# Reading a nanobody interface on a lipoyl-binding domain

The surface covered by the nanobody had two parts: strands bearing leucine, valine and proline side chains, and neighboring loops that mixed hydrophobic residues with glycines, an arginine and glutamates. It belonged to a bacterial lipoyl-binding domain-containing protein.

Target sequence: MAEEIVEAPMRGRVIRVHVQSGSRVNEGDKICDIEALKLEVPILATVSGTVKTIHVSAGQTVEGGDPLAVIGE

Starting nanobody: DVQLVESGGGLVQAGGSLRLSCAASGFTFSSYGMYWGRQAPGKGREWVSGIFPDGITKAYASSVKGRFTISRDNAKNTLYLQMNNLKPEDTALYYCAKEKEKNPYGPIDDEDFYWGQGTQVTVSS

Predicted structure:
């Protein structure tokens, strides 16, 4: 099973992170929230699995396409 | 031609509800993120809510989160905004917006969107 990379959909600033390495998630669970266009955008797990890596922390600026988390088995 | 036609605005008392609609045409609706913005008298335009092409990821301004719900019906090419527990501060001209290009990386501003003509929402105290 390939790892799944969860990417930022647009430029924004991370408001909060809901998971850490080792967290078990289901598809649709929140990984983090970003602020873009002054909107709060929830970033959701695209698959069920275990969070292998979380690339971001609160306060961090991201660009569209930046990896936010890696989910594996 | 991209066309966005908003409807459903009106006068409502504080605490009331309204549902806005935006009929879209001239593009593949299901392929684009869609947004609501608003402009109150004497203020700049502000973003209210957005919905991604999949219809699942929805974003809200903090001032409306928990009160407003964005949705889309890709079969009908229609964007919706359900507004509950309306406050006088929600009084504004509400605009439907379509991003001009899919997934632009980098800054997003008003020029990256097509805008409708707007529908007036007036909330009395």
């Amino acid at each position: 099973m390939a790892e799944e990379i969860v990417e930022a959909p647009m430029r924004g600033r991370v408001i909060r992170v809901h998971v850490q390495s080792g967290s078990r998630v289901n598809e649709g669970d929140k990984i983090c929230d970003i602020e873009a266009l002054k909107l709060e955008v929830p970033i959701l797990a695209t698959v069920s699995g275990t969070v292998k890596t979380i690339h971001v922390s609160a306060g961090q600026t991201v660009e569209g396409g930046d990896p936010l988390a890696v989910i594996g088995e | 031609d991209v066309q966005l036609v908003e409807s459903g605005g009106g006068l409502v008392q504080a605490g009331g509800s309204l549902r806005l609609s935006c009929a879209a045409s001239g593009f593949t609706f299901s392929s684009y993120g869609m947004y609501w913005g608003r402009q109150a008298p004497g203020k700049g335009r502000e973003w209210v809510s957005g919905i991604f092409p999949d219809g699942i990821t929805k974003a809200y301004a903090s001032s409306v989160k928990g009160r407003f719900t964005i949705s889309r019906d890709n079969a009908k090419n229609t964007l919706y905004l359900q507004m509950n527990n309306l406050k006088p501060e929600d009084t504004a001209l509400y605009y439907c917006a379509k991003e001009k290009e899919k997934n632009p990386y980098g800054p997003i501003d008003d020029e990256d969107f097509y805008w409708g003509q707007g529908t007036q929402v007036t909330v009395s105290s």

All structures and binding effects described here were predicted by computation, not measured. Residues were numbered sequentially along each chain, not by an antibody scheme.

At the start, the binder's Tyr35 and Trp47 lay against target Leu37 and Leu39. Binder Phe52 covered target Pro9, Met10 and Val41, and binder Ala59 met target Leu39 and Val41. Target Glu40 made a backbone hydrogen bond with binder Tyr60 and a salt bridge with binder Lys65. Each design was built from the running best and compared with it.

## The hydrophobic center and the loops facing CDR3

Tyr35 to Val in CDR1, together with Phe52 to Gly in CDR2, scored below the starting nanobody. Both rings had covered hydrophobic target side chains, and without them the binder could not be placed reliably. Lost packing was a likely cause, though the two mutations were not separated. Neither was kept.

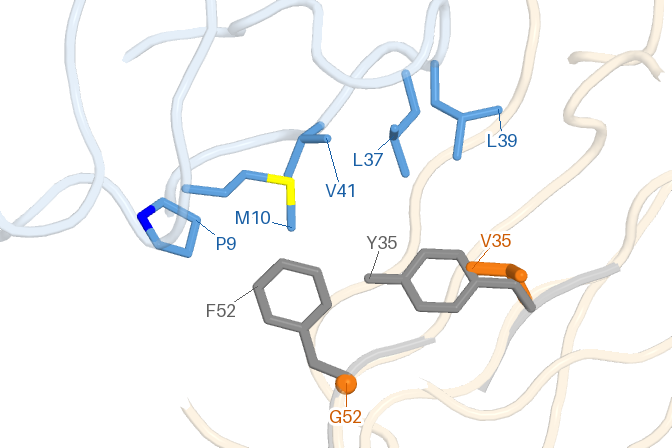
Tyr35 to Val and Phe52 to Gly, laid onto the earlier pose near target Pro9, Met10, Leu37, Leu39 and Val41, with old side chains gray, new ones orange and target residues blue. Here and below, any dashes link polar atoms that lie close in one sampled model; the text goes by what most predictions agree on, which may be fewer bonds.

Pro107 to Glu in CDR3 was computed to be favorable and became the running best. The proline had made no lasting contact, whereas the glutamate grazed target Arg11. Binder Pro104 also gained packing against target Met10, binder Gly106 gained a backbone hydrogen bond to target Glu63, and binder Lys65 no longer sat near the like charge of target Lys30. Removing the proline's backbone constraint may have let the loop settle.

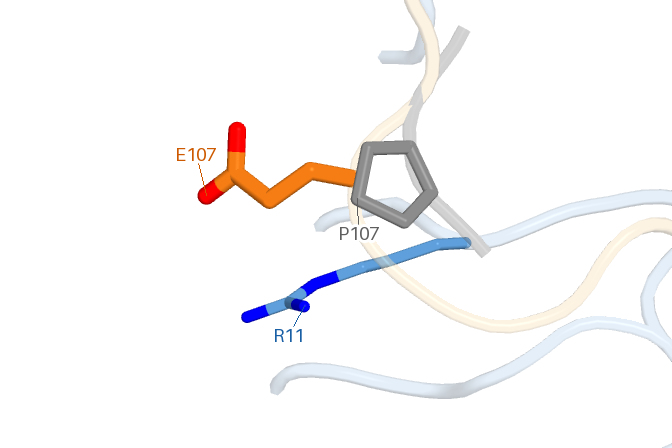
Pro107 to Glu beside target Arg11.

For Asn103 to Gly, Tyr105 to Gly and Glu107 to Gly, the predicted effect was strongly negative. Binder Tyr105 had rested on target Glu63, while the other two made light contacts. No dependable pose remained, perhaps because the glycines both removed side chains and loosened CDR3.

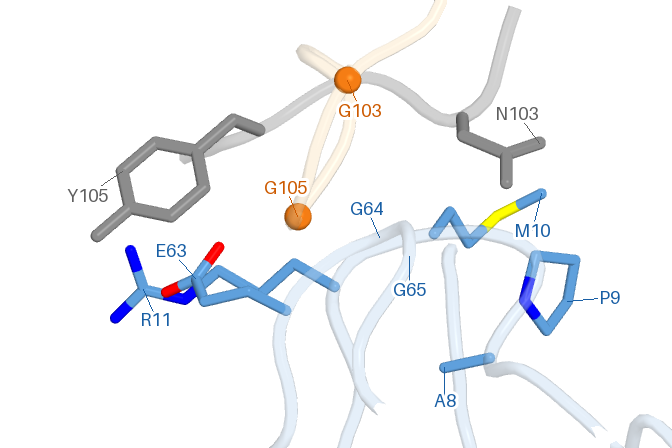
Asn103 to Gly and Tyr105 to Gly, laid onto the earlier pose near target Pro9, Glu63, Gly64 and Gly65.

Tyr35 to Gly, Ile56 to Thr and Ala59 to Leu scored far below the running best. Binder Tyr35 had covered target Met10 and Leu37, binder Ile56 had brushed target Leu44, and binder Ala59 had fitted against target Leu39 and Val41. A cavity at position 35 or crowding at 59 was plausible, but the new pose was too uncertain to show either.

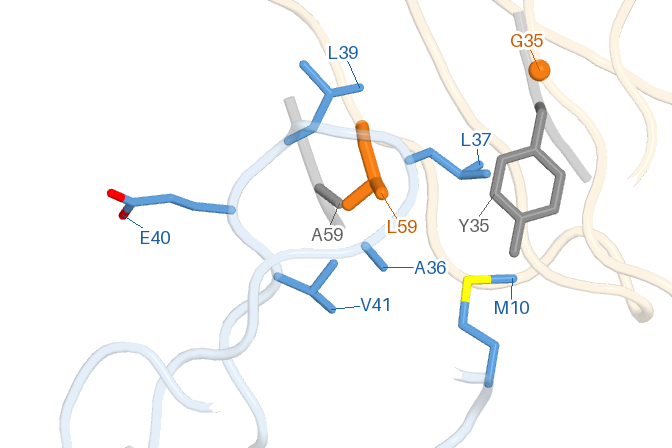
Tyr35 to Gly and Ala59 to Leu with target Met10, Leu37, Leu39 and Val41.

The combination of Tyr105 to Lys, Gly106 to Leu and Glu107 to Gln was computed to be very unfavorable. This stretch had contacted target Glu63 and Arg11, and the altered binder found no convincing placement. The loss could not be assigned to one mutation.

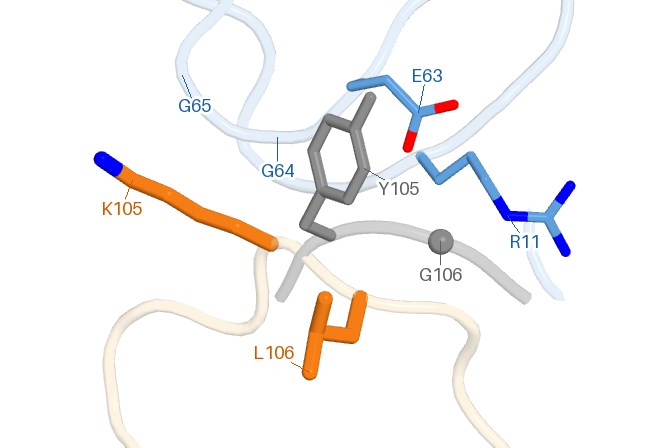
Tyr105 to Lys and Gly106 to Leu near target Arg11, Glu63, Gly64 and Gly65.

## The strand beside CDR2 and the rim around target Glu7

Ile56 to Tyr, Lys58 to Leu and Asn103 to Gln scored above the running best, and all three were carried forward. Binder Tyr56 packed against target Leu44, which isoleucine had only brushed, while position 58 stayed peripheral. Binder Gln103 replaced glancing contacts with a hydrogen bond to target Glu7 and packing against target Pro9, Gly64 and Gly65. Longer reach at 56 and 103 probably helped, although their shares were unknown.

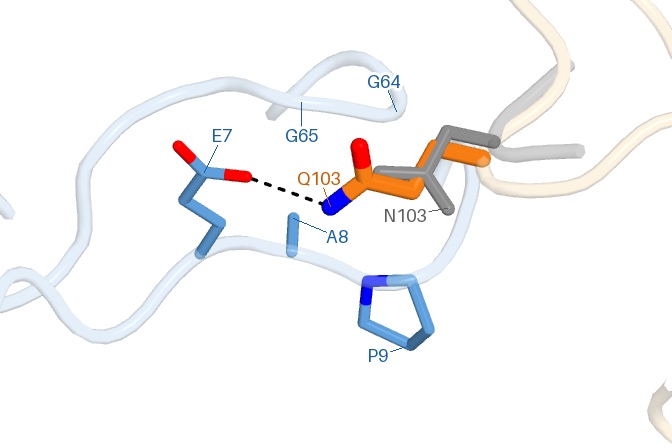
Asn103 to Gln among target Glu7, Ala8, Pro9, Gly64 and Gly65.

The predicted effect of Ala59 to Lys with Glu107 to Leu was strongly negative. In the running best, binder Ala59 faced target Leu39 and Val41, and binder Glu107 now formed a salt bridge with target Arg11. The new design had no trustworthy pose. A long, charged side chain may have suited the alanine's hydrophobic site poorly, but it was not tested alone.

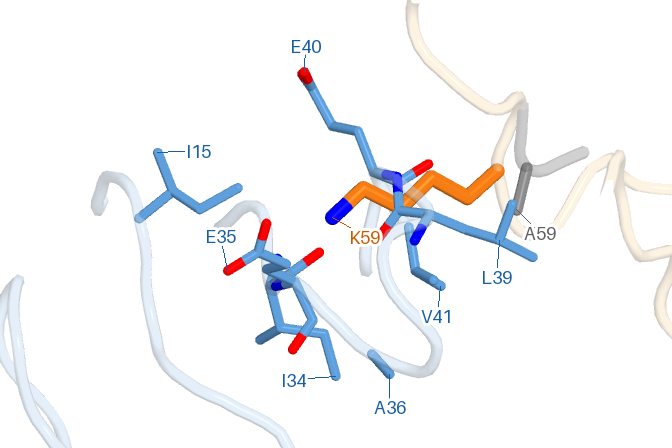
Ala59 to Lys, laid onto the earlier pose near target Leu39, Glu40 and Val41.

Thr57 to Leu alone scored far below the running best. The threonine had packed against target Pro42, whereas leucine found no stable partner. Binder Leu58 gained contact with target Val41, but binder Tyr35 lost target Leu39, binder Phe52 lost target Val41, and binder Tyr60 lost its backbone bond to target Glu40. The larger, nonpolar residue apparently changed how CDR2 lay along the strand.

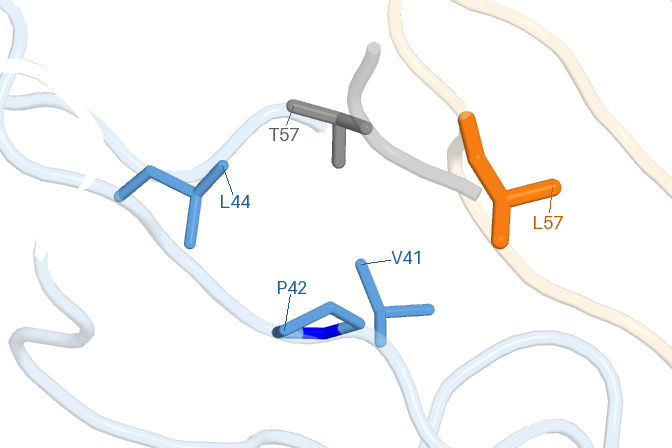
Thr57 to Leu beside target Val41, Pro42 and Leu44.

Gln103 to His was computed to be unfavorable. Histidine only skimmed target Glu7, Ala8 and Pro9, giving up the glutamine's hydrogen bond and close packing. This single mutation suggested that a flexible amide fitted the rim better than a rigid ring.

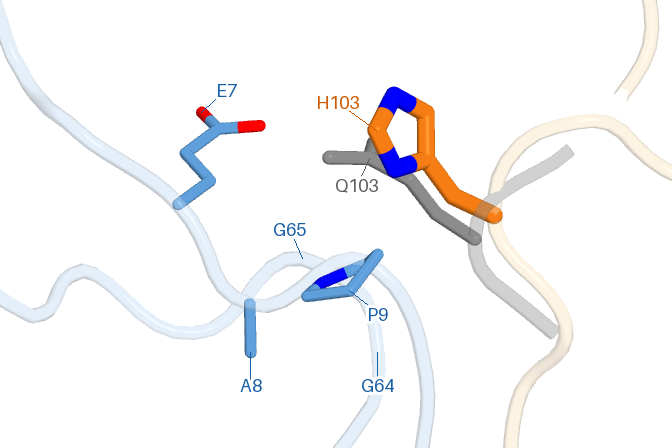
Gln103 to His with target Glu7, Ala8, Pro9, Gly64 and Gly65.

Glu107 to Tyr scored about level with the running best, and the glutamate stayed. A light contact replaced the salt bridge with target Arg11. The charge pair therefore seemed dispensable, consistent with the earlier gain at this position having come partly from removing proline.

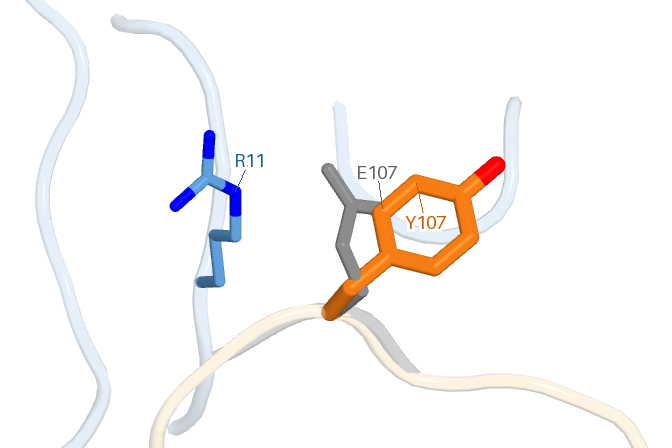
Glu107 to Tyr beside target Arg11.

With Tyr56 to Leu, Leu58 to Phe and Gln103 to Asp, the predicted effect was large and negative. Binder Tyr56 had covered target Leu44, and binder Gln103 had bonded to target Glu7, but no reliable arrangement emerged after the changes. Aspartate, shorter and negatively charged, could have been repelled by that glutamate, although the CDR2 mutations may also have contributed.

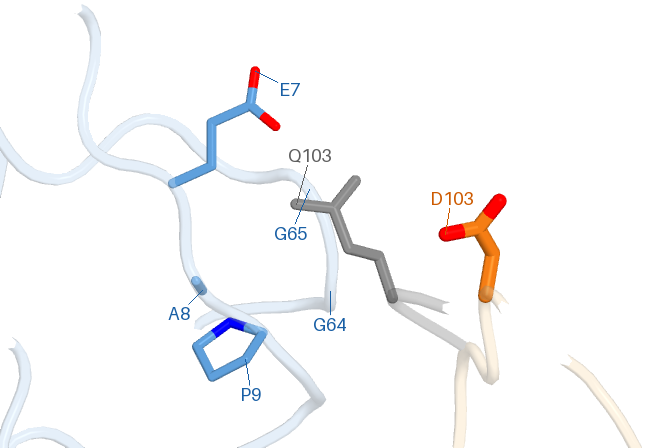
Gln103 to Asp near target Glu7, Ala8, Pro9, Gly64 and Gly65.

## Around target Leu37 and Leu39

Tyr105 to Val, Gly106 to Val and Ile108 to Val together were computed to be highly unfavorable. The first two positions had engaged target Glu63, and binder Ile108 had rested on target Met10 and Leu37. The new placement was uncertain. Valines, which branch close to the backbone, might have restricted the loop while shortening its reach at 108.

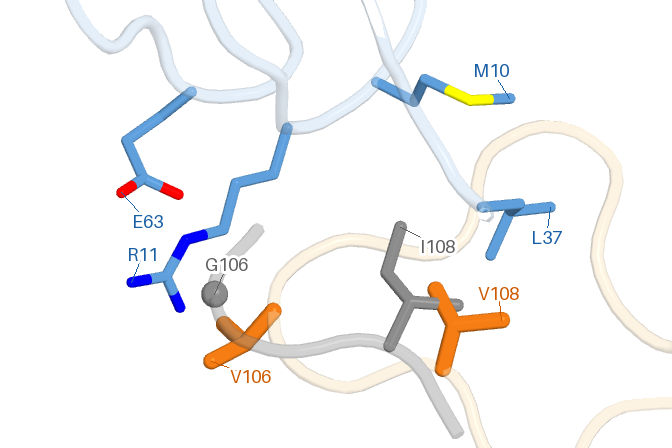
Gly106 to Val and Ile108 to Val with target Met10, Arg11, Leu37 and Glu63.

A design with Thr57 to Ile and Phe113 to Trp scored far below the running best. Binder Thr57 had met target Pro42, and binder Phe113 had just reached target Leu37. Both replacements added bulk, but with no credible pose, the contacts did not explain the result.

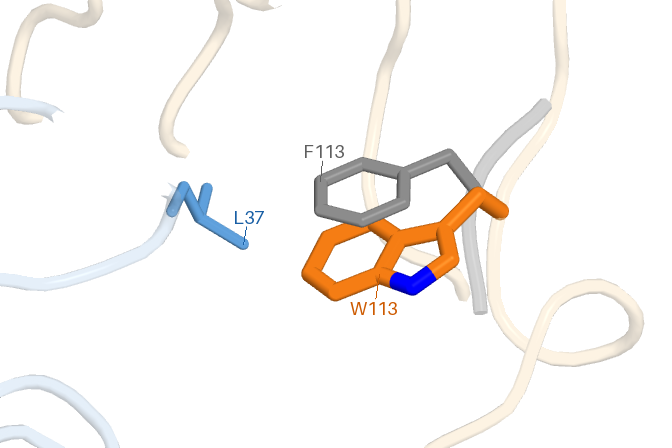
Phe113 to Trp, laid onto the earlier pose beside target Leu37.

For Gly50 to Ile with Tyr105 to Lys, the predicted effect was positive, and both entered the running best. Binder Ile50 packed against target Leu39, which glycine had scarcely reached. Position 105 traded packing on target Glu63 for contact with target Gly64 and a hydrogen bond to its backbone. Binder Pro104 also gained backbone hydrogen bonding with target Arg11 and Gly64.

These gains apparently outweighed the loss of contacts from binder Tyr35, Thr57 and Tyr60 to target Leu39, Pro42 and Glu40, respectively. Neither mutation could be credited alone. Lys105 had appeared in an unfavorable combination earlier, which illustrated why a group's outcome should not be assigned to each member.

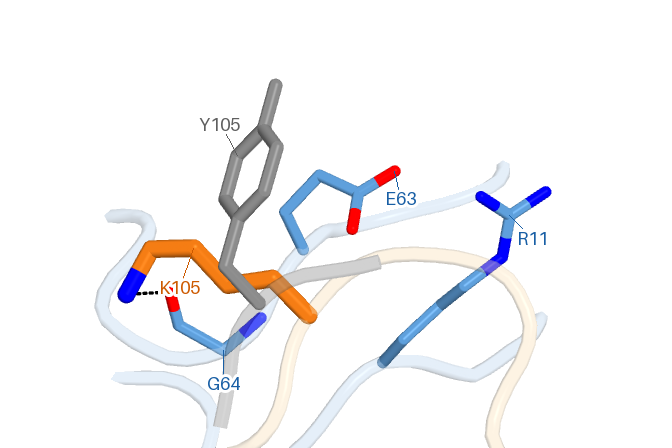
Tyr105 to Lys near target Arg11, Glu63 and Gly64.

## The CDR3 backbone near target Arg11 and Glu63

Lys105 to Ser with Gly106 to Met was computed to be strongly unfavorable. Hydrogen bonds to target Gly64 and Glu63 gave way to faint contacts with target Glu63 and Arg11. Binder Gln103 also lost target Glu7 and Pro9, and binder Tyr35 lost target Met10, suggesting that the disturbance spread beyond the mutated pair.

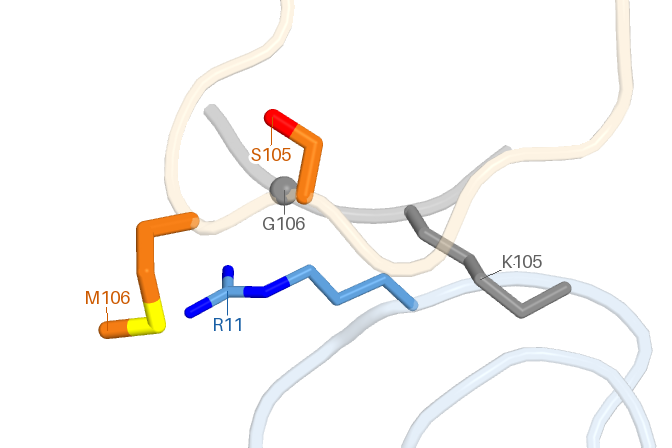
Lys105 to Ser and Gly106 to Met near target Arg11, with the old binder laid onto the new pose.

Glu101 to Gly and Gly106 to Tyr scored far below the running best. Position 101 had no persistent target contact before or after. The backbone hydrogen bond at 106 switched from target Glu63 to target Arg11, and binder Gln103 and Tyr35 lost the same contacts as in the preceding design. That shared pattern hinted that a side chain at 106 reshaped the loop.

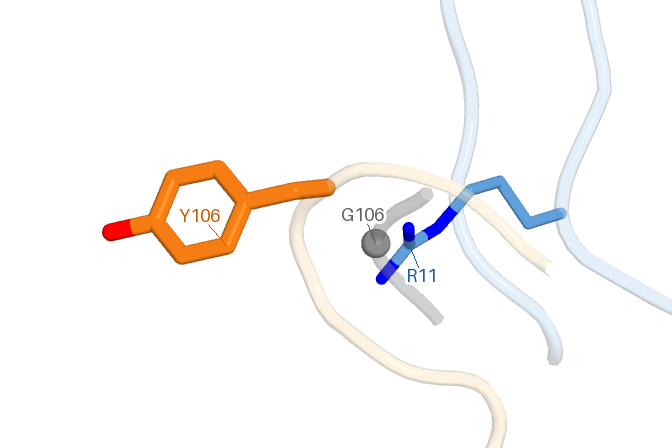
Gly106 to Tyr beside target Arg11, with the old binder laid onto the new pose.

The predicted effect of Phe52 to Gly, Pro104 to Gly and Lys105 to Pro was strongly negative. Position 52 kept only a slight touch on target Pro9. Binder Gly104 still bonded to target Arg11 but no longer covered target Met10, and positions 104 and 105 both lost target Gly64. The binder shifted, and its Gln103 lost the bond to target Glu7. Reduced packing and altered backbone geometry probably acted together.

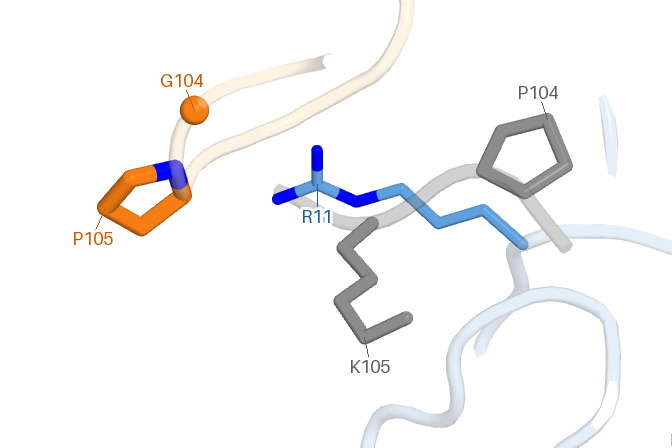
Pro104 to Gly and Lys105 to Pro near target Arg11, with the old binder laid onto the new pose.

## The interface as a whole

The best design carried Gly50 to Ile, Ile56 to Tyr, Lys58 to Leu, Asn103 to Gln, Tyr105 to Lys and Pro107 to Glu. It scored far above the start, and its interface was predicted with confidence.

Final sequence: DVQLVESGGGLVQAGGSLRLSCAASGFTFSSYGMYWGRQAPGKGREWVSIIFPDGYTLAYASSVKGRFTISRDNAKNTLYLQMNNLKPEDTALYYCAKEKEKQPKGEIDDEDFYWGQGTQVTVSS

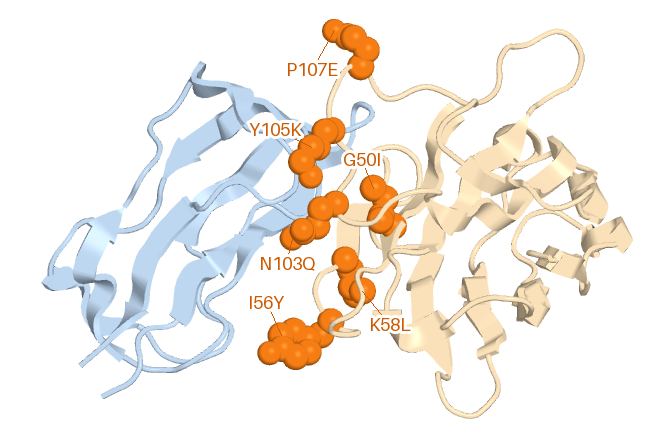
The final complex, with the target pale blue, the binder pale orange and side chains that differ from the start as orange spheres.

The predictions favored hydrophobic cover over target Pro9, Met10, Leu37, Leu39 and Val41. The binder supplied it through aromatic rings at 35, 47 and 52, isoleucines at 50 and 108, and a small alanine at 59. Binder Tyr56 extended that cover to target Leu44, and threonine was preferred over leucine at 57.

Against the target's loops, the predictions favored a CDR3 with glutamine at 103 reaching target Glu7, followed by proline, lysine and glycine at 104 to 106, whose hydrogen bonds all involved backbone atoms. Binder position 107 accepted either glutamate or tyrosine.

They disfavored histidine at 103 and designs that stripped the rings at 35 or 52, enlarged 57 or 59, added glycines to CDR3 or gave 106 a side chain. Most of those warnings came from combined mutations, so the clearest single-position preferences were for keeping binder Thr57 and Gln103 and replacing binder Pro107.